User: My target is an acyl-CoA thioesterase from an unclassified Nocardioides, and I have a 72-residue minibinder designed against it. What site does the binder use?

Target: MSDTAPLHQLEFRLSYADTDPAGILYYAAWFPWMERLQSEWFWMNGLRQDQLAAEHGFWSVTCHTECDYLVPVGLFDHIRAELRVGRVGRRSFDMLHHLVRTEDQRLVGRGLIRVVTVTPSGESTPIPDLLRRHLDAWVQGHPLPADVSP

Starting binder: QSFFSSSAKSALAAAYAEDGDNLTLRIVLEPNKVEVTITRKGKKRTKSRPTKGTADEVDKAIDDFILELLAQ

Backbone model:
Amino acid sequence: MSDTAPLHQLEFRLSYADTDPAGILYYAAWFPWMERLQSEWFWMNGLRQDQLAAEHGFWSVTCHTECDYLVPVGLFDHIRAELRVGRVGRRSFDMLHHLVRTEDQRLVGRGLIRVVTVTPSGESTPIPDLLRRHLDAWVQGHPLPADVSP
Amino acid sequence: QSFFSSSAKSALAAAYAEDGDNLTLRIVLEPNKVEVTITRKGKKRTKSRPTKGTADEVDKAIDDFILELLAQ
Repeated sequence: MSDTAPLHQLEFRLSYADTDPAGILYYAAWFPWMERLQSEWFWMNGLRQDQLAAEHGFWSVTCHTECDYLVPVGLFDHIRAELRVGRVGRRSFDMLHHLVRTEDQRLVGRGLIRVVTVTPSGESTPIPDLLRRHLDAWVQGHPLPADVSP
Repeated sequence: QSFFSSSAKSALAAAYAEDGDNLTLRIVLEPNKVEVTITRKGKKRTKSRPTKGTADEVDKAIDDFILELLAQ
């Protein structure tokens, strides 16, 4: 694990919503949890995803999602989903997801979601300074505090 | 709602029971591509194809690729 605390984390227990009737993980189940984790981080920092264009002049779009299923998990396993920053480019950045089974602290899944910042017309644009500040600060080990609420 | 058929789920379950931690699965989604990789005992095998991006097309491709890759 990195020395820097994750940007955000969630804990949950796998349920029938996450598994098939035999109790085996439904493999698409990580995608909604990763999306929820990212959306919460944006919300906490005043970057409400449904208002980005109006408030900040940009949209975020996902251009690549990958997910590794490293260790089989099942019904009622307890998971900590951790969000971290990966590569930060000029017009895109990577959000890294670690899915850890808390019972044995094993990394059971790993995700990478590449986000491109775009103008409202859909052209790629440099990452806006507001967003870049949060990403860079975390990478440097000095994460900025979350906004409590807009 | 299910993104994988019961055949693909059953095949994956059996493969995990046989190979445990020596089997990993990677799914990659992009607006116009779906890709599945299975790594078994260090050997990676991948299938991908373009998609029109509908959920049904993506789900079927993932299911088919899982079954094809595990059939080796």

Advisor: The site is a strand edge running from target Cys63 to Tyr69, plus a neighbouring surface that includes target Asp20, Ile24, Tyr26 and Tyr27. Binder Leu25, Ile27 and Leu29, in the first strand, form backbone hydrogen bonds with target Tyr69, Cys67 and Thr65, while the binder's opening loop and first helix meet the target's loops. All structures and effects here come from comparing computed models, not from measurement. Each mutant is judged against the reference, the best design so far.

User: Would Tyr16 to Ile, Thr24 to Ala and Leu25 to Phe be a step backward for this binder?

Advisor: No, the prediction is more like standing still, so the starting design remains the reference. Binder Ile16, in the first helix, meets target Pro72 as the tyrosine does. On the binder's strand, Phe25 keeps the backbone bond to target Tyr69, while the smaller Ala24 only grazes target Leu70.

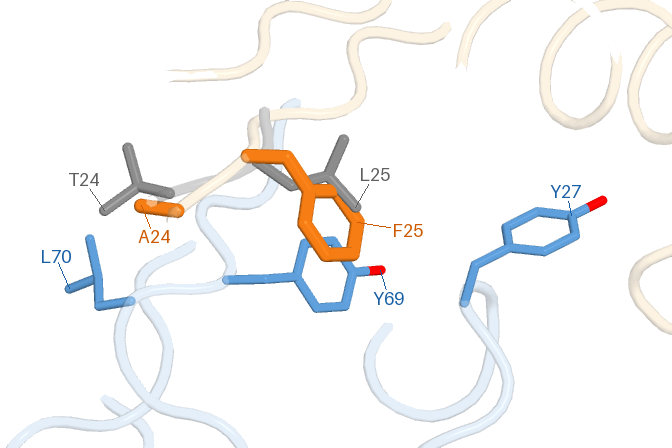
Binder Leu25 to Phe and Thr24 to Ala, with old side chains gray, new ones orange, and target Tyr27, Tyr69 and Leu70 blue. Each close-up shows one of several predicted models, with close polar atoms joined by dashes; some don't hold up in repeat predictions, and the text doesn't count them.

User: Does Gln1 to Asn with Val28 to Ala reduce affinity?

Advisor: No, predicted affinity seems steady, and neither is kept. Binder position 1 has no settled contact either way, and binder Ala28, in the strand, still lies against target Glu66. The valine's extra bulk appears dispensable.

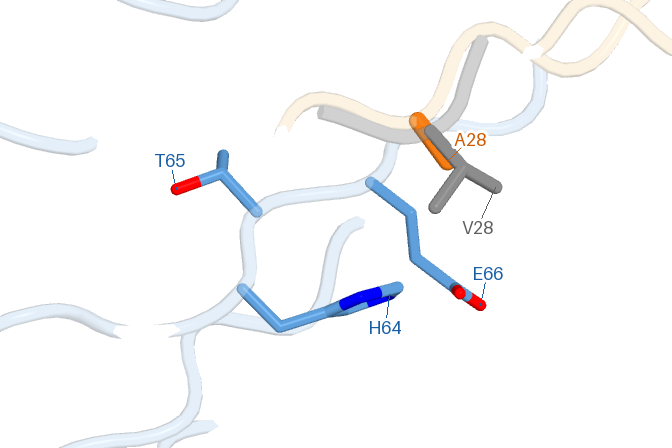
Binder Val28 to Ala beside target His64, Thr65 and Glu66.

User: In what direction, if any, would Phe4 to Tyr and Asp21 to Tyr move binding?

Advisor: Downward, in the models. Both sit in binder loops. Position 21 trades a salt bridge with target Arg106 for packing against target Val71, Pro72 and Arg106, and binder residue 4 shifts from target Tyr27 to Asp20. Losing the charge pair is a plausible cost, but either substitution could be responsible.

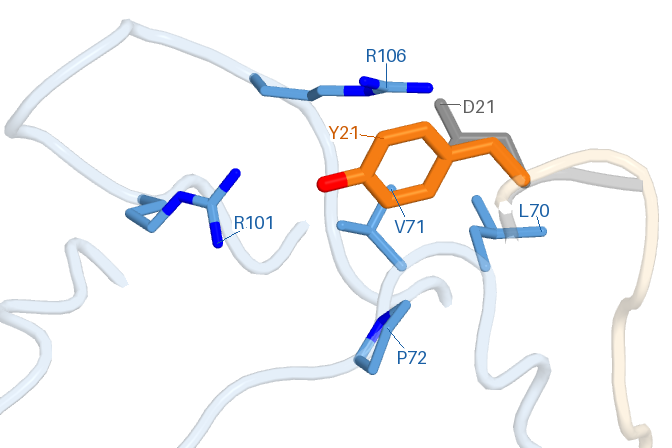
Binder Asp21 to Tyr near target Val71, Pro72 and Arg106.

User: Is the Glu30 to Asp mutant a stronger binder than the reference?

Advisor: No, it is predicted to be weaker. At this end of the binder's strand, either acid touches target His64 and hydrogen bonds to it, so the contacts don't explain the loss. Aspartate is a carbon shorter and may make the bond with poorer geometry.

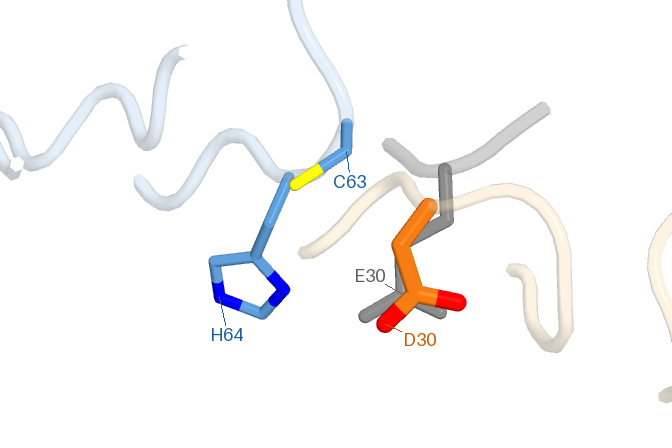
Binder Glu30 to Asp beside target Cys63 and His64.

User: Could you help me understand how Glu30 to Leu affects recognition of the target?

Advisor: Predicted recognition suffers badly. Binder Leu30 still rests against target His64, but its hydrocarbon side chain cannot form the hydrogen bond. This suggests that the histidine needs a polar partner and that contact alone is insufficient.

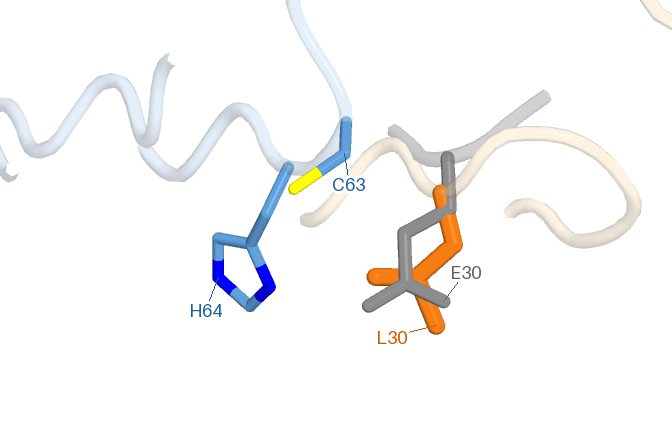
Binder Glu30 to Leu with target Cys63 and His64.

User: Would Arg26 to Thr with Pro31 to Ala be a step backward?

Advisor: Yes, modelled binding worsens. Binder Arg26 reaches from the strand to form salt bridges with target Glu66 and Asp68. Threonine touches the former and hydrogen bonds to the latter, but offers no positive charge. Just past the strand, binder Ala31 also loses most of the proline's contact with target Cys63, so the blame may be shared.

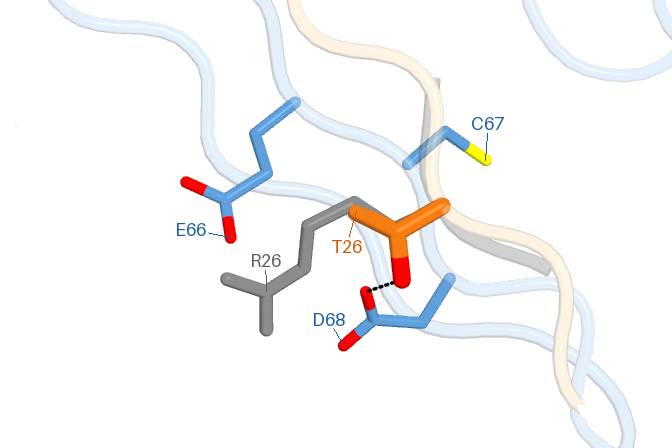
Binder Arg26 to Thr opposite target Glu66, Cys67 and Asp68.

User: Do Phe3 to Leu, Tyr16 to Arg and Val28 to Tyr reduce affinity?

Advisor: Yes, predicted affinity seems to fall sharply. In the reference, these binder residues meet target Tyr26, Pro72 and Glu66, respectively. The mutant cannot be placed reliably on the target, so there are no trustworthy new contacts to explain the fall.

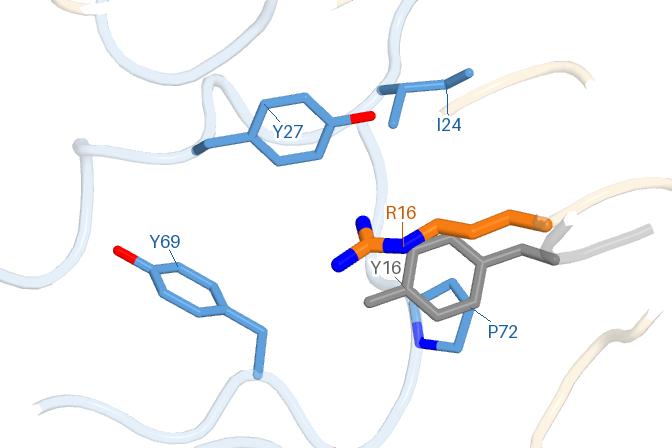
Binder Tyr16 to Arg with target Ile24, Tyr27, Tyr69 and Pro72.

User: Which way, if at all, would Phe4 to Ile and Ile27 to Met move binding?

Advisor: Downward, by prediction. Binder Ile4 still touches target Tyr27. Binder Met27 keeps the backbone bond to target Cys67 and the contact with target Tyr69, but leaves target Phe31 for Tyr27. A flexible methionine may suit the strand less than a branched isoleucine, though the ring lost at binder position 4 could also matter.

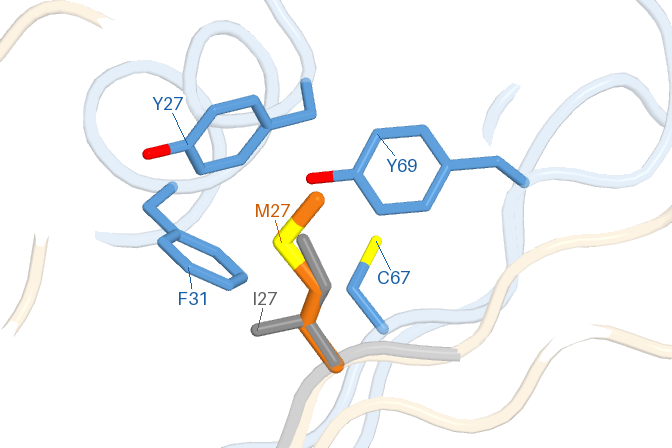
Binder Ile27 to Met among target Tyr27, Phe31, Cys67 and Tyr69.

User: Is the mutant with Ile27 to Phe and Glu30 to Lys stronger than the reference?

Advisor: No, it is expected to be weaker. Binder Phe27 adds target Tyr27 to its neighbours, but binder Lys30 lacks the hydrogen bond to target His64. Packing also disappears between binder Lys9 and target Tyr26, and between binder Leu25 and target Tyr69. The missing bond is a reasonable suspect, although this pair doesn't isolate it.

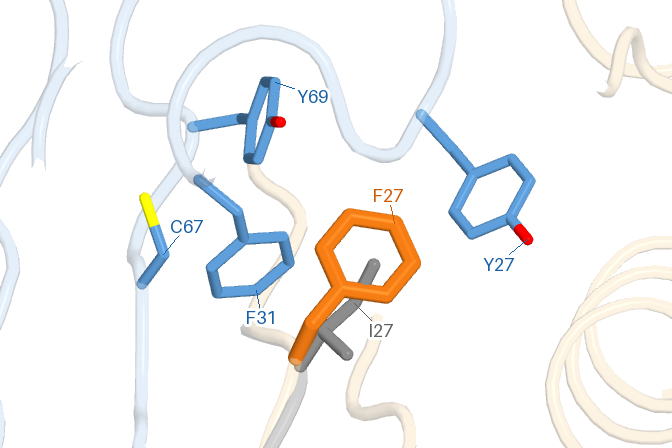
Binder Ile27 to Phe among target Tyr27, Phe31, Cys67 and Tyr69.

User: I wonder what Leu25 to Ile and Glu30 to Ile do to recognition.

Advisor: Recognition suffers in the models. Binder Ile25 preserves the packing and backbone bond with target Tyr69, whereas binder Ile30 touches target His64 without hydrogen bonding. That resembles the leucine mutant at position 30 and points tentatively to the same cause.

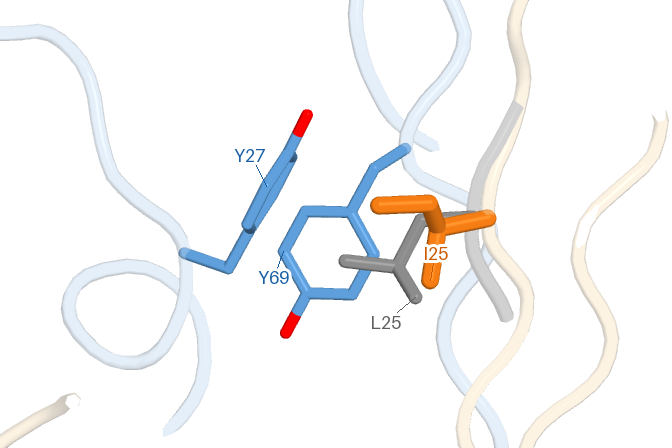
Binder Leu25 to Ile near target Tyr27 and Tyr69.

User: Would Tyr16 to Arg, Leu25 to Ala and Glu30 to Tyr set the binder back?

Advisor: Yes, computed binding worsens greatly. Binder Arg16 only skims target Leu70, Val71 and Pro72, where the original tyrosine lies against the proline. Binder Ala25 retains its contacts with target Tyr69, and binder Tyr30 loses the hydrogen bond to target His64. Losses at opposite ends of the site may be adding up.

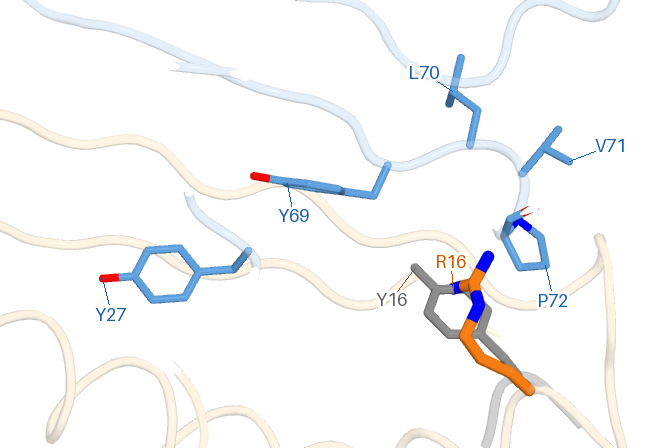
Binder Tyr16 to Arg near target Leu70, Val71 and Pro72.

User: Does Arg26 to Val alone reduce affinity?

Advisor: Yes, predicted affinity seems to decrease. Binder Val26 touches target Glu66 and Asp68, but the salt bridges are gone, and binder Thr24 slips away from target Leu70. Valine generally suits strands, as does threonine, so the likelier problem is losing arginine's charge and reach.

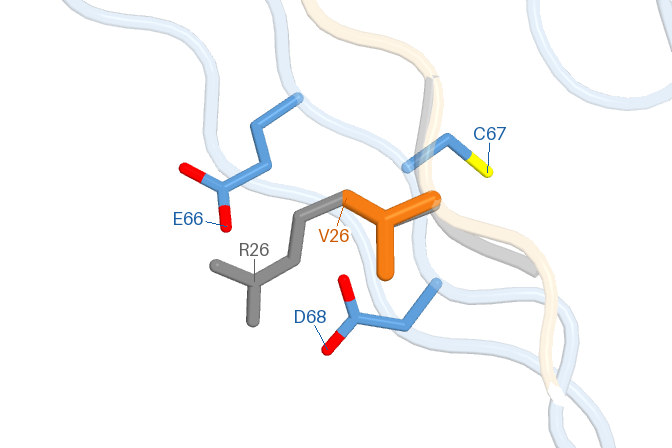
Binder Arg26 to Val opposite target Glu66, Cys67 and Asp68.

User: In what direction, if any, would Leu23 to Phe and Val28 to Phe move binding?

Advisor: Steeply downward, the models suggest. Binder residue 23, in the strand, stays at the fringe of target Tyr69 and Leu70, while binder residue 28 switches from target Glu66 to His64. A ring may fit poorly here: both mutants with an aromatic at binder position 28 fare very badly, though each carries other substitutions.

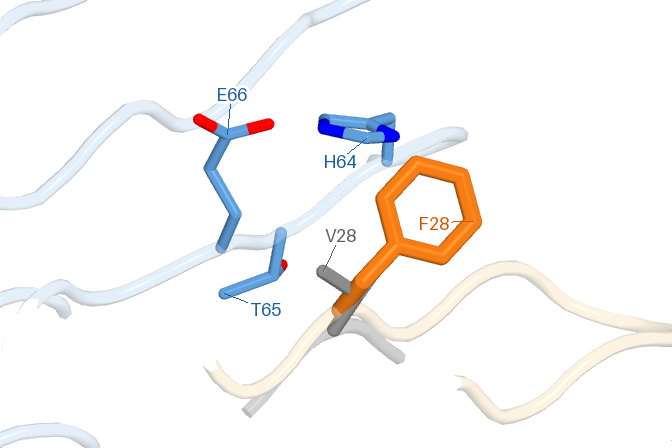
Binder Val28 to Phe beside target His64, Thr65 and Glu66.

User: Is the mutant with Tyr16 to Trp and Leu29 to Ile a stronger binder than the reference?

Advisor: Yes, it is predicted to be stronger, and it becomes the reference. Binder Trp16 keeps the contact with target Pro72 and extends its larger ring system to target Ile24 and Tyr69. Binder Ile29, like the leucine, meets target Phe31 and pairs with target Thr65. Elsewhere, binder Asp63 and Ile66 engage target Tyr27, while binder Phe3 and Phe4 lose packing. The tryptophan's wider coverage could explain the gain, but neither substitution is tested alone.

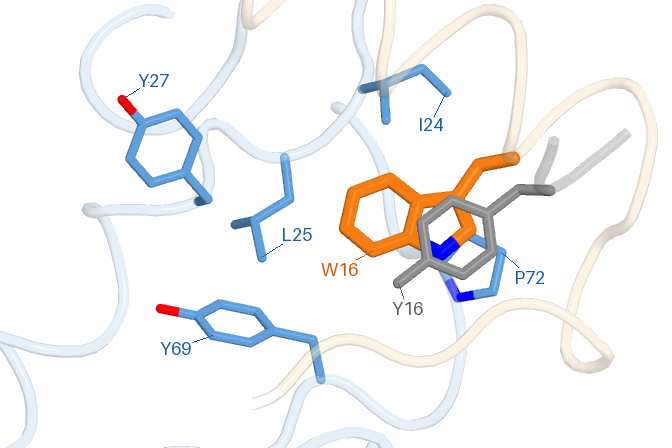
Binder Tyr16 to Trp among target Ile24, Tyr69 and Pro72.

User: Could you explain the effect of Glu30 to Gln on recognition?

Advisor: Predicted recognition looks essentially the same, so binder Glu30 stays. Glutamine keeps the contact and hydrogen bond with target His64. It has glutamate's length without its charge, which, alongside the aspartate and leucine results, suggests that hydrogen bonding at this reach is what counts.

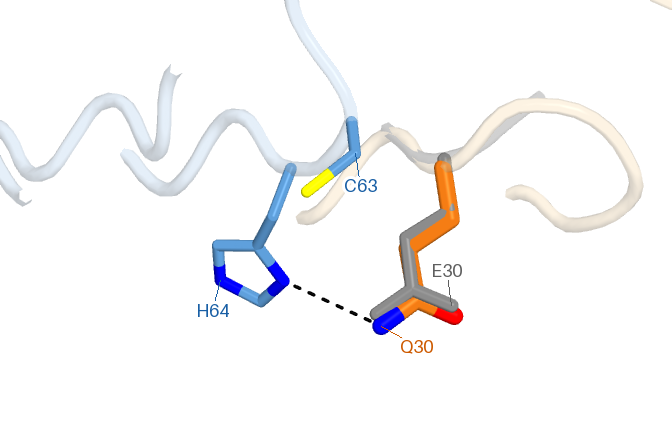
Binder Glu30 to Gln beside target Cys63 and His64.

User: Would Lys9 to Gln be a step backward?

Advisor: No, it is a predicted step forward, and it joins the reference. Binder Lys9, in the first helix, lies against target Asp20 and Tyr26. Glutamine keeps those contacts and adds hydrogen bonds to target Asp20 and the backbone of target Leu25 and Tyr27. Its amide can both donate and accept, which probably suits this loop better than lysine's donor-only tip. Binder Ser2 also gains a hydrogen bond to the backbone of target Thr19, although binder Ile29 loses touch with target Phe31.

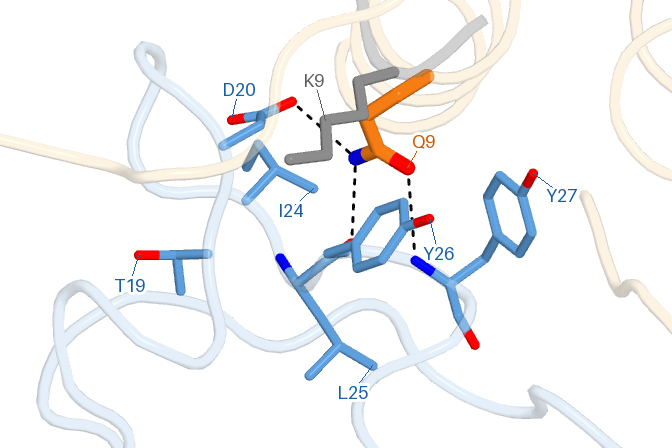
Binder Lys9 to Gln with target Asp20, Leu25, Tyr26 and Tyr27.

User: Does Gln1 to Lys reduce affinity?

Advisor: No, computed affinity seems steady, and the reference is unchanged. Either residue at the binder's tip only brushes target Tyr16, so the added charge probably has little to act on.

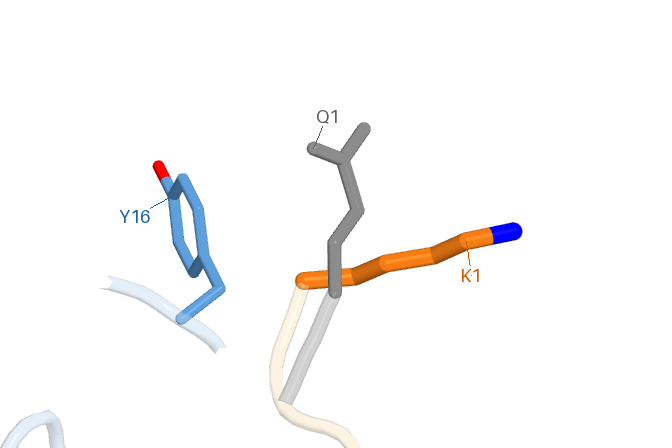
Binder Gln1 to Lys near target Tyr16.

User: Which way, if any, would Ala13 to Ser, Ala17 to Arg and Asp59 to Leu move binding?

Advisor: Upward, by prediction, and all three are carried forward. In the binder's first helix, Ser13 stays against target Ile24 and adds a hydrogen bond to target Asp20, while binder Arg17 reaches target Ile24 where alanine has no stable contact. In the binder's second helix, Leu59 puts a nonpolar side chain against target Tyr27, which the aspartate hardly reaches. Each looks helpful, but their contributions can't be separated.

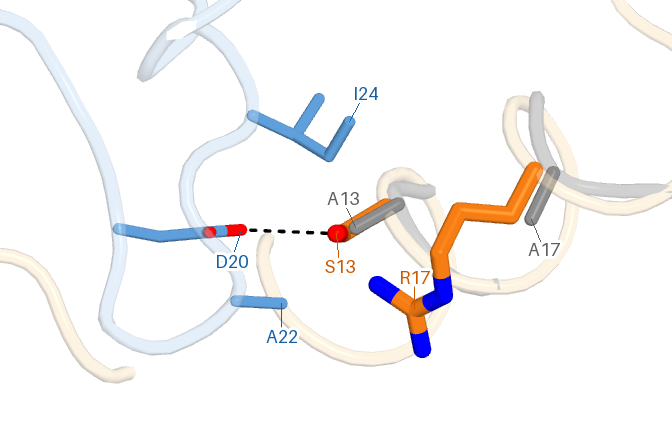
Binder Ala13 to Ser and Ala17 to Arg near target Asp20, Ala22 and Ile24.

User: Which design is best overall?

Advisor: That latest mutant, which is predicted to bind far better than the start and has a confidently modelled interface. It carries Lys9 to Gln, Ala13 to Ser, Tyr16 to Trp, Ala17 to Arg, Leu29 to Ile and Asp59 to Leu.

Final binder: QSFFSSSAQSALSAAWREDGDNLTLRIVIEPNKVEVTITRKGKKRTKSRPTKGTADEVLKAIDDFILELLAQ

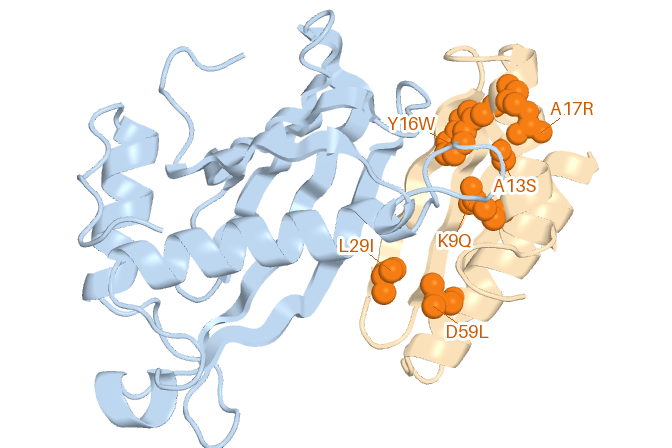
The whole final complex, with the target pale blue, the binder pale orange and side chains that differ from the start as orange spheres.

User: What does this target want from a binder?

Advisor: The predictions favor a strand paired with the target's edge through binder positions 25, 27 and 29, with aliphatic side chains there in the best design. Along it, they favor arginine at 26 facing target Glu66 and Asp68, a small residue at 28, and glutamate or glutamine at 30 to hydrogen bond with target His64.

In the binder's helices, the clearest preference is glutamine at 9, bonding to the target loop around Asp20 and Tyr27. Supported only in combination are tryptophan at binder position 16 across target Ile24, Tyr69 and Pro72, binder Ser13 and Arg17 beside target Ile24, and binder Leu59 against target Tyr27.

The models argue against shortening binder residue 30, making it hydrophobic, or removing the charge at 26. Less certainly, because other substitutions accompany them, they disfavor aromatics at binder position 28, arginine at 16, methionine or phenylalanine at 27, and giving up the salt bridge between binder Asp21 and target Arg106.